A minibinder against a Massilia Cache type 2 domain-containing protein

The starting design was a 64-residue minibinder whose three helices sat against a Cache type 2 domain-containing protein from unclassified Massilia. All structures and binding outcomes here were predicted by computation, and none was measured.

Target sequence, possibly one domain of the protein: MKPQFAALALALVAAASPAAGPAAKDAEDLVAQGAVFLRTRGKAELIRRINARDPMFYRGDLYLHMRDARTGVMLAHPLTPWQIGQDLLDVPDATGRKYRREIIELAATRGKGWVDYTYKNPADGRAQPRSNYIARVGDVVLESSIDKK

Starting binder sequence: MINDEDNKQFIRELKGSDLSIEQVEGAINAFLVEAYKQGVPDEAFERYARELKAAKAEIARRRA

Co-folded model of the target and the binder:
Amino acid sequence: MKPQFAALALALVAAASPAAGPAAKDAEDLVAQGAVFLRTRGKAELIRRINARDPMFYRGDLYLHMRDARTGVMLAHPLTPWQIGQDLLDVPDATGRKYRREIIELAATRGKGWVDYTYKNPADGRAQPRSNYIARVGDVVLESSIDKK
Amino acid sequence: MINDEDNKQFIRELKGSDLSIEQVEGAINAFLVEAYKQGVPDEAFERYARELKAAKAEIARRRA
Repeated sequence: MKPQFAALALALVAAASPAAGPAAKDAEDLVAQGAVFLRTRGKAELIRRINARDPMFYRGDLYLHMRDARTGVMLAHPLTPWQIGQDLLDVPDATGRKYRREIIELAATRGKGWVDYTYKNPADGRAQPRSNYIARVGDVVLESSIDKK
Repeated sequence: MINDEDNKQFIRELKGSDLSIEQVEGAINAFLVEAYKQGVPDEAFERYARELKAAKAEIARRRA
């Protein structure tokens, strides 16, 4: 039989955060965690947890956020709550890319995948390429971004 | 692929363990995350989630 399920779950309780920053697998795993939480605990509870920076979904430089799958309107975000409810679909990133349109189109056509964008940090003006993992679950898209080199 | 027999066996393992309720909840979460990642069909996922929730409740009653 497969005792690994119980042993694996115990090992996961002690997992440590990476020191150098998150990798692609970390974003994918966080989105999977969010998807399971959404399906078992509901949308309203996931929104509350994301906005509250619950450690399950927030580890500083790795965090979950969520938008409406049809409109791309942000529903929950731990760092930029001012985006919640705003129509930003056509607002380009620092390189002119309308990446939010790409997110909802990818979610509608393939259900999941990666969308690149460039974040311009308002504190220092520096451009940071980012990769955003997205997965559609019902009427929302769950997302987590990592730095791209 | 996680299937019905895997879920039944996992439930037996949980019920036979001395894990705390917090550890049981963590184990159930890890199992459901793996089922999701493997692409388990929605109807099976929902059934496993429901059955595992009931198993946790039974374990909690026995240890209360």

The binder touched two regions. At the target's N-terminal end, binder I2, F10 and F31 gathered around target F5, binder D6 paired with target K2, and binder L19, Q23 and A30 lay along target A9 and L10. Farther along, binder helices 2 and 3 met a target helix presenting nonpolar A32, A35 and V36, bordered by K25, D29, Q33 and R39. Each variant was made from the parent, meaning the best design up to that point.

Variant 1. With F10L in helix 1 and L32I in helix 2, the design ranked far lower than the parent. Binder F10 had rested against target F5, and binder L32 against target V36, whereas the variant could not be placed reliably. Losing an aromatic ring or adding a β-branched residue to a helix may have disturbed this packing.

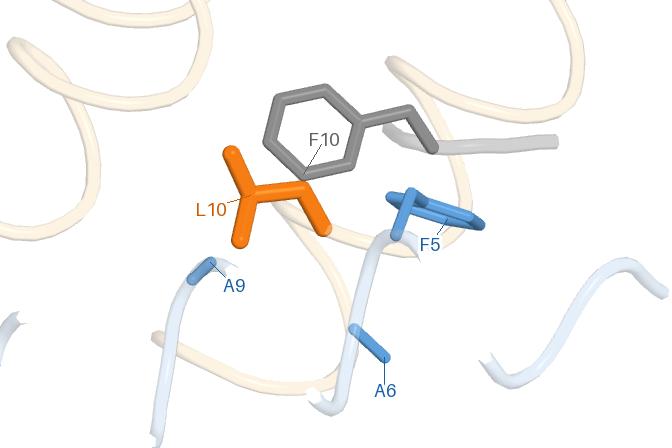
F10L near target F5, A6 and A9, with the old side chain in gray, the new one in orange and target residues in blue. These views use one predicted model apiece and draw its polar contacts as dashes; the text counts only contacts that most of the models share.

Variant 2. L32Y and V33L, neighbors in helix 2, made a poorer predicted binder. Both original residues had touched target V36, and binder V33 also met target Q33. No dependable binding arrangement emerged, perhaps because the larger side chains fitted less easily against the target helix.

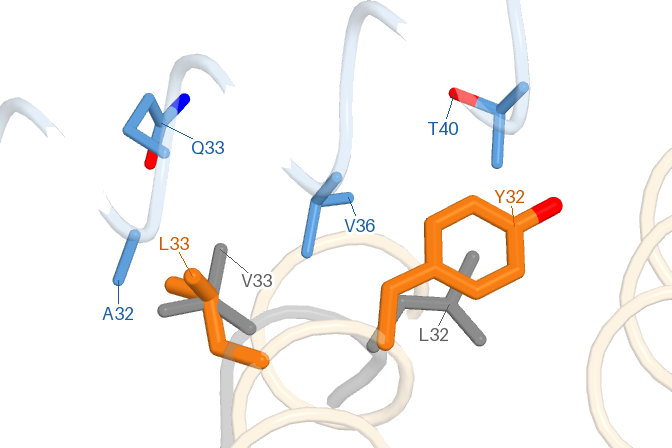
V33L and L32Y beside target A32, Q33, V36 and T40.

Variant 3. The pair D6E in helix 1 and F45Y in helix 3 came out behind in the prediction. Binder D6 had formed a salt bridge with target K2, while binder F45 lay against target V36 and R39. The replacements added only a methylene and a hydroxyl, yet the binder's placement became uncertain. Either could have been responsible.

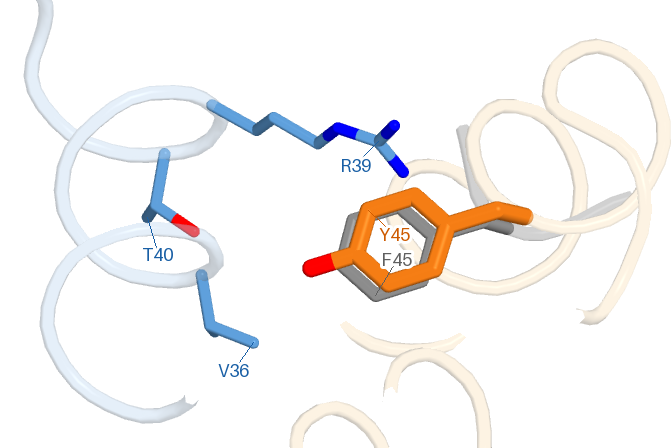
F45Y with target V36, R39 and T40.

Variant 4. Q23Y and G26W, both in helix 2, left the ranking about level. Binder Q23 had contacted target L10 and binder G26 had grazed target A9, but neither new ring found a consistent partner. The binder shifted, and its F10 and F31 left target F5. That this cost so little suggested the F5 contacts were dispensable. The parent was retained.

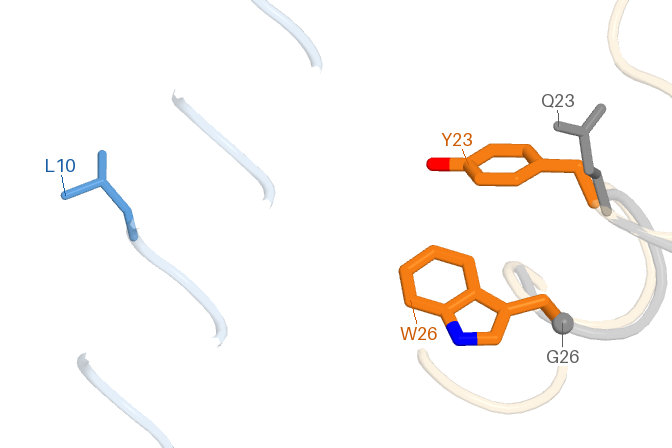
Q23Y and G26W shown with target L10.

Variant 5. After Q23P and V33D in helix 2, the modelled interface deteriorated sharply. The old side chains had met target L10 and target Q33 and V36, respectively, and the variant had no convincing placement. Proline can disrupt helical hydrogen bonding, and aspartate is costly to bury beside a valine, so both were plausible causes.

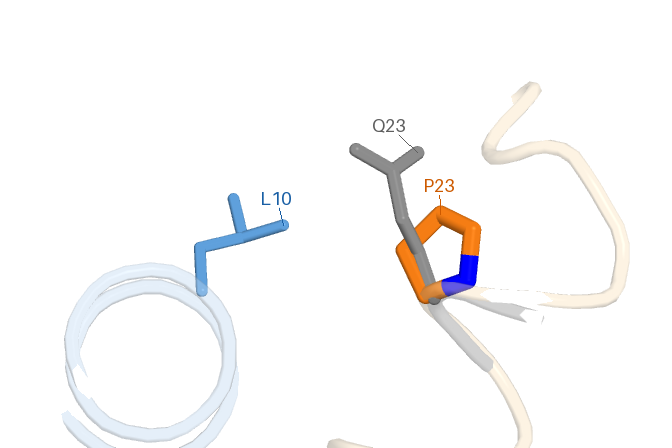
Q23P near target L10, with the variant laid onto the parent's pose.

Variant 6. Combining D6E in helix 1 with F45I in helix 3 gave a lower-ranking design. Its docking was too uncertain to trace the former contacts with target K2, V36 and R39. Isoleucine may have covered less surface than phenylalanine, but variant 3 also carried D6E, so neither result could be assigned to binder position 45.

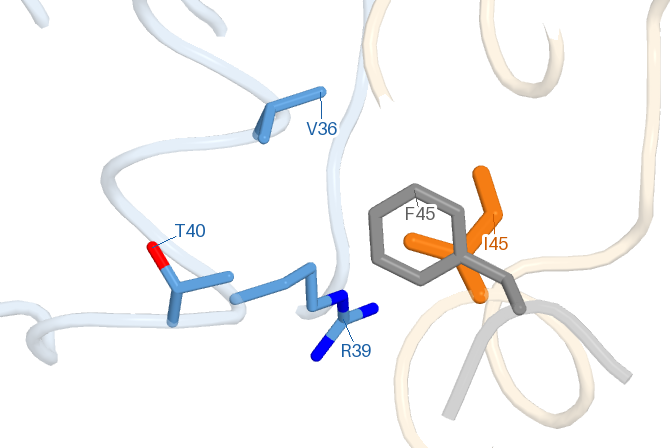
F45I beside target V36, R39 and T40.

Variant 7. F31Y with L32F in helix 2 produced a much poorer predicted binder. In the parent these positions touched target F5 and V36, respectively; afterward, no trustworthy arrangement was found. Isoleucine, tyrosine and phenylalanine at binder position 32 had now all accompanied losses, hinting that leucine fitted best, although none was tested alone.

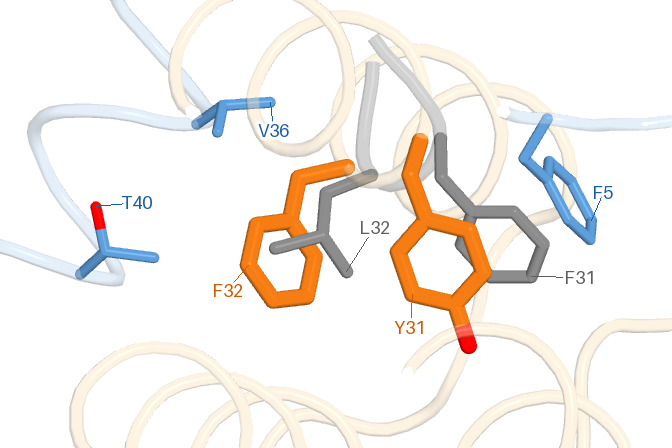
L32F and F31Y with target F5, V36 and T40.

Variant 8. Carrying Q9Y in helix 1 and E46R in helix 3, this design came out far behind in the prediction. Binder Q9 had lacked a regular target partner, but binder E46 had formed a salt bridge with target R39. The variant's position was unresolved, plausibly because the charge reversal turned that attraction into repulsion.

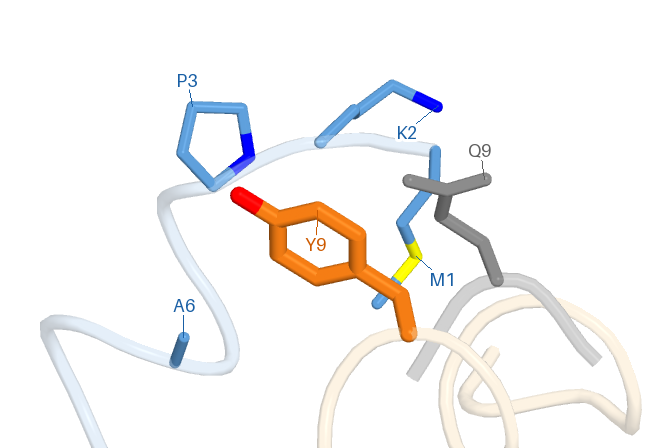
Q9Y near target M1, K2, P3 and A6.

Variant 9. Y36A in helix 2 and D42L in helix 3 made the modelled interface deteriorate greatly. Binder Y36 had covered target A32, A35 and V36, and binder D42 had paired with target R39. Removing both a broad ring and a complementary charge probably explained why the variant lacked a well-defined fit.

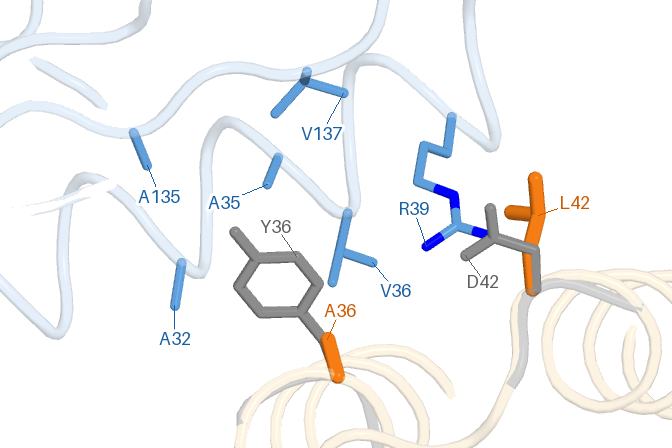
Y36A and D42L laid onto the parent's pose, with target A32, A35, V36, R39, A135 and V137.

Variant 10. With G26A in helix 2 and D42E in helix 3, the prediction was essentially unchanged. Binder position 26 now brushed target V13 instead of A9. The longer E42 leaned against target R39 without the former salt bridge, and binder E46 lost its bridge too, while binder Y36 gained contact with that arginine. New packing may have offset the lost pairing. The starting design remained the parent.

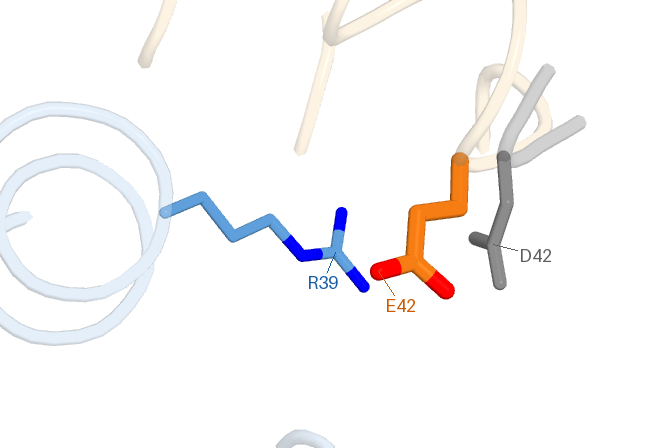
D42E beside target R39.

Variant 11. N29F and A30Q in helix 2 yielded a far better predicted binder, which became the parent. Binder N29 had hydrogen-bonded to target Q33, whereas F29 nestled against target Q33, V36, F37 and M56. Binder A30 had packed against target A9, and Q30 only skimmed target A9 and L12. The ring's reach into a largely hydrophobic patch was the likelier explanation, though the replacements were never separated.

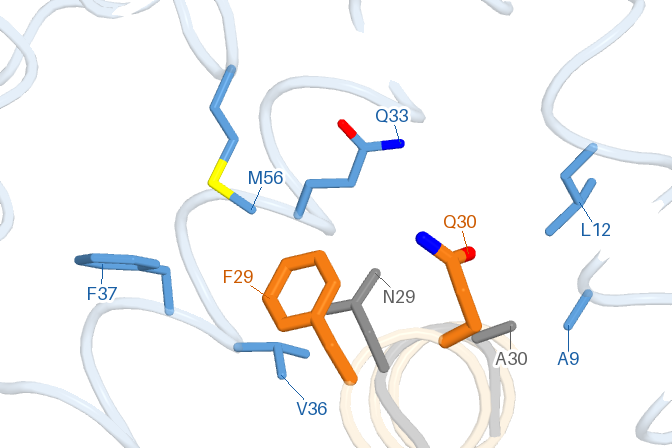
N29F and A30Q among target A9, L12, Q33, V36, F37 and M56.

Variant 12. I2R in the N-terminal loop and V33H in helix 2 ranked far below the new parent. Binder position 2 had no persistent target contact in either design. Binder H33 met target A32 and Q33, where valine had met Q33 and V36. The binder moved, separating its Y36 from target V36 and its K37 from target A32 and K25. New contacts, including binder F45 with target A35, apparently did not compensate. Histidine may have been too bulky or polar for this central position.

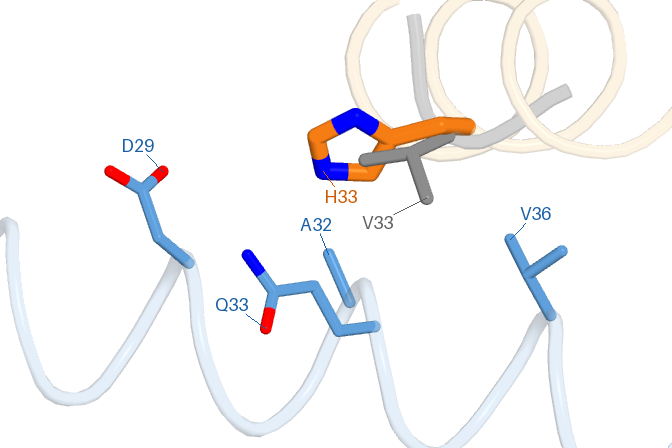
V33H with target D29, A32, Q33 and V36.

Variant 13. The replacements E13Y in helix 1 and E46K in helix 3 came out behind in the prediction. Binder E13 had only grazed target M1 and P3, while Y13 packed against target M1 and A9. However, binder K46 lost the salt bridge and scarcely reached target R39. As in variant 8, a positive charge seemed ill suited here.

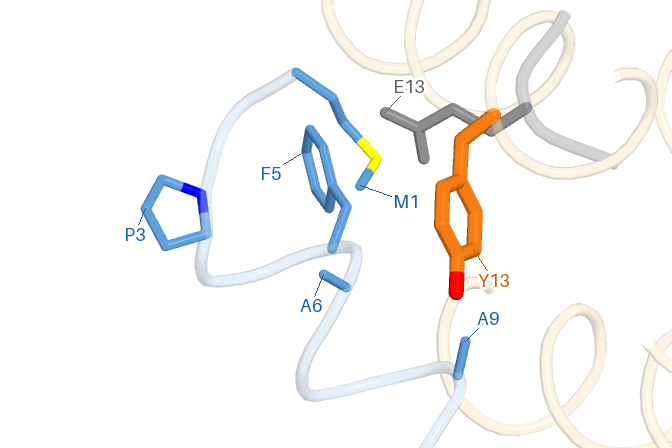
E13Y near target M1, P3, F5, A6 and A9.

Variant 14. With Y36I in helix 2 and F45L in helix 3, the modelled interface deteriorated severely. The two rings had together covered target A32, A35, V36 and R39, and without them the binder could not be located with confidence. Both new residues were nonpolar, suggesting that size and shape mattered beyond hydrophobicity.

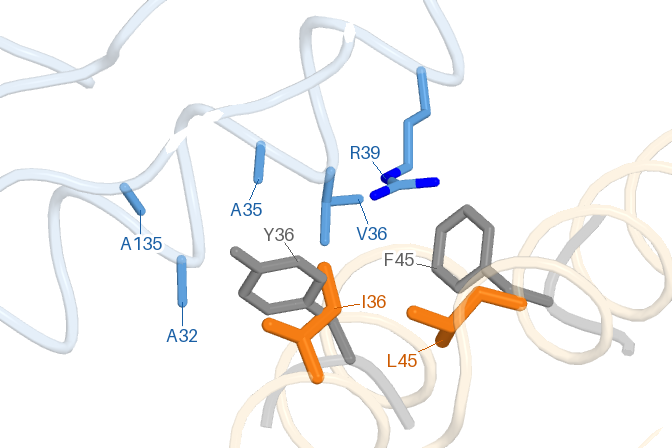
Y36I and F45L beside target A32, A35, V36, R39 and A135.

Variant 15. E34R in helix 2 together with E46D in helix 3 ranked higher, and both were carried forward. Binder position 34 made no lasting target contact before or after. The shorter D46 kept the salt bridge to target R39, and the binder shifted, with its D42 gaining a backbone hydrogen bond to that arginine. A closer fit there may have helped, as might the altered charge at position 34.

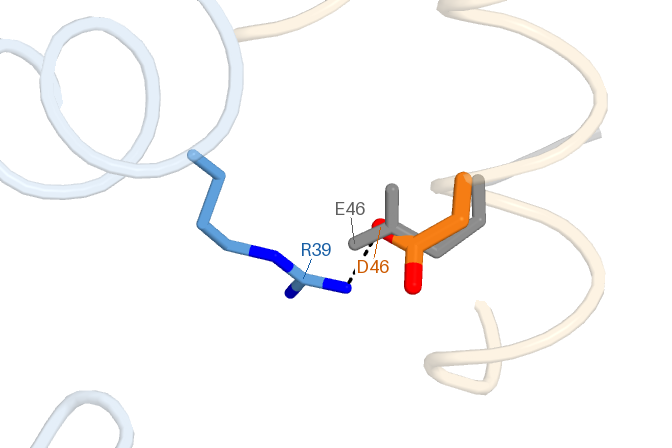
E46D next to target R39.

Variant 16. F29K and Y36D, both in helix 2, gave a much poorer predicted binder. Binder F29 had engaged target Q33, V36, F37 and M56, and binder Y36 had spanned target A32, A35 and V36. No reliable complex emerged, probably because charged groups were poor substitutes for rings over this mostly nonpolar surface.

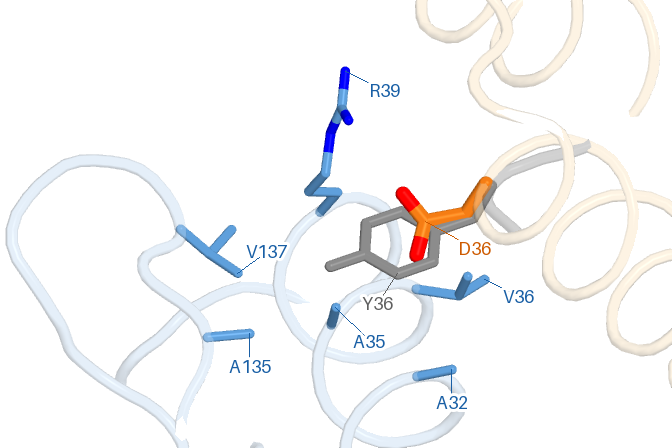
Y36D laid onto the parent's pose, near target A32, A35, V36, R39, A135 and V137.

Variant 17. G16A in helix 1 and E22P in helix 2 came out ahead in the prediction and were kept. Neither position held a steady contact with the target in either design, so contacts did not explain the gain. The binder's own fold may have benefited, since alanine favors helices more than glycine does and proline can suit a helix's first turn.

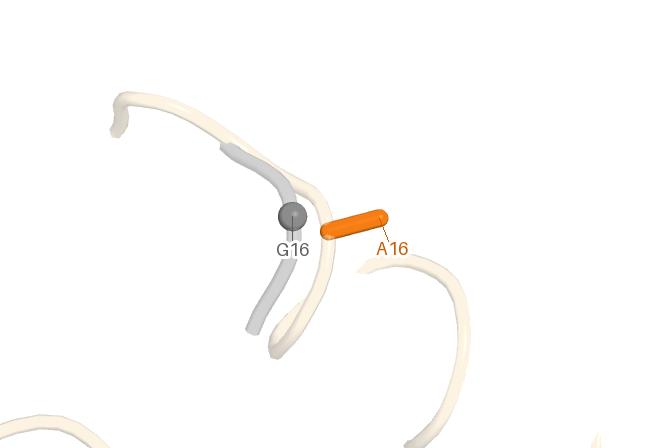
G16A, with no target residue close enough to be drawn.

Variant 17 was the best design overall. It carried G16A, E22P, N29F, A30Q, E34R and E46D, ranked far higher than the start and had a confidently predicted interface.

Final binder sequence: MINDEDNKQFIRELKASDLSIPQVEGAIFQFLVRAYKQGVPDEAFDRYARELKAAKAEIARRRA

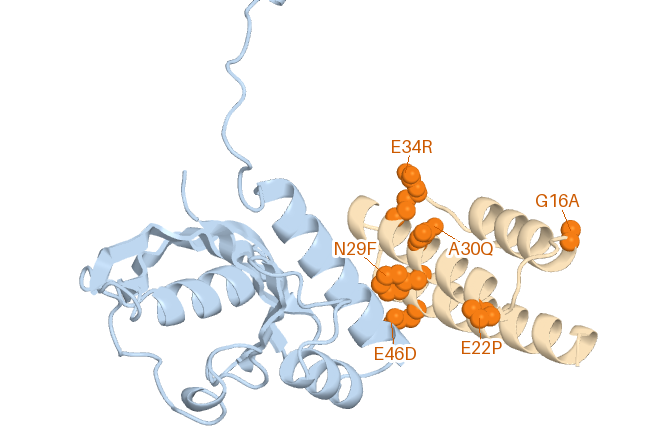
The whole final complex, with the target in pale blue, the binder in pale orange and side chains that differ from the start as orange spheres.

The predictions favored a binder that surrounded target V36 with nonpolar side chains, while the contacts with the target's N-terminal end were absent from the final interface. On the binder, that meant a phenylalanine at 29 reaching target F37 and M56, a compact valine at 33, and aromatic rings at 36 and 45. Charge pairs flanked this core: binder K37 met target D29, despite lying near target K25, and binder aspartates at 42 and 46 met target R39. Because replacements always came in pairs, these individual preferences remained inferences. On that evidence, the changes to avoid were positive charge at binder position 46, loss of the acid at 42, larger or polar residues at 33, and removal of the rings at 29, 36 and 45.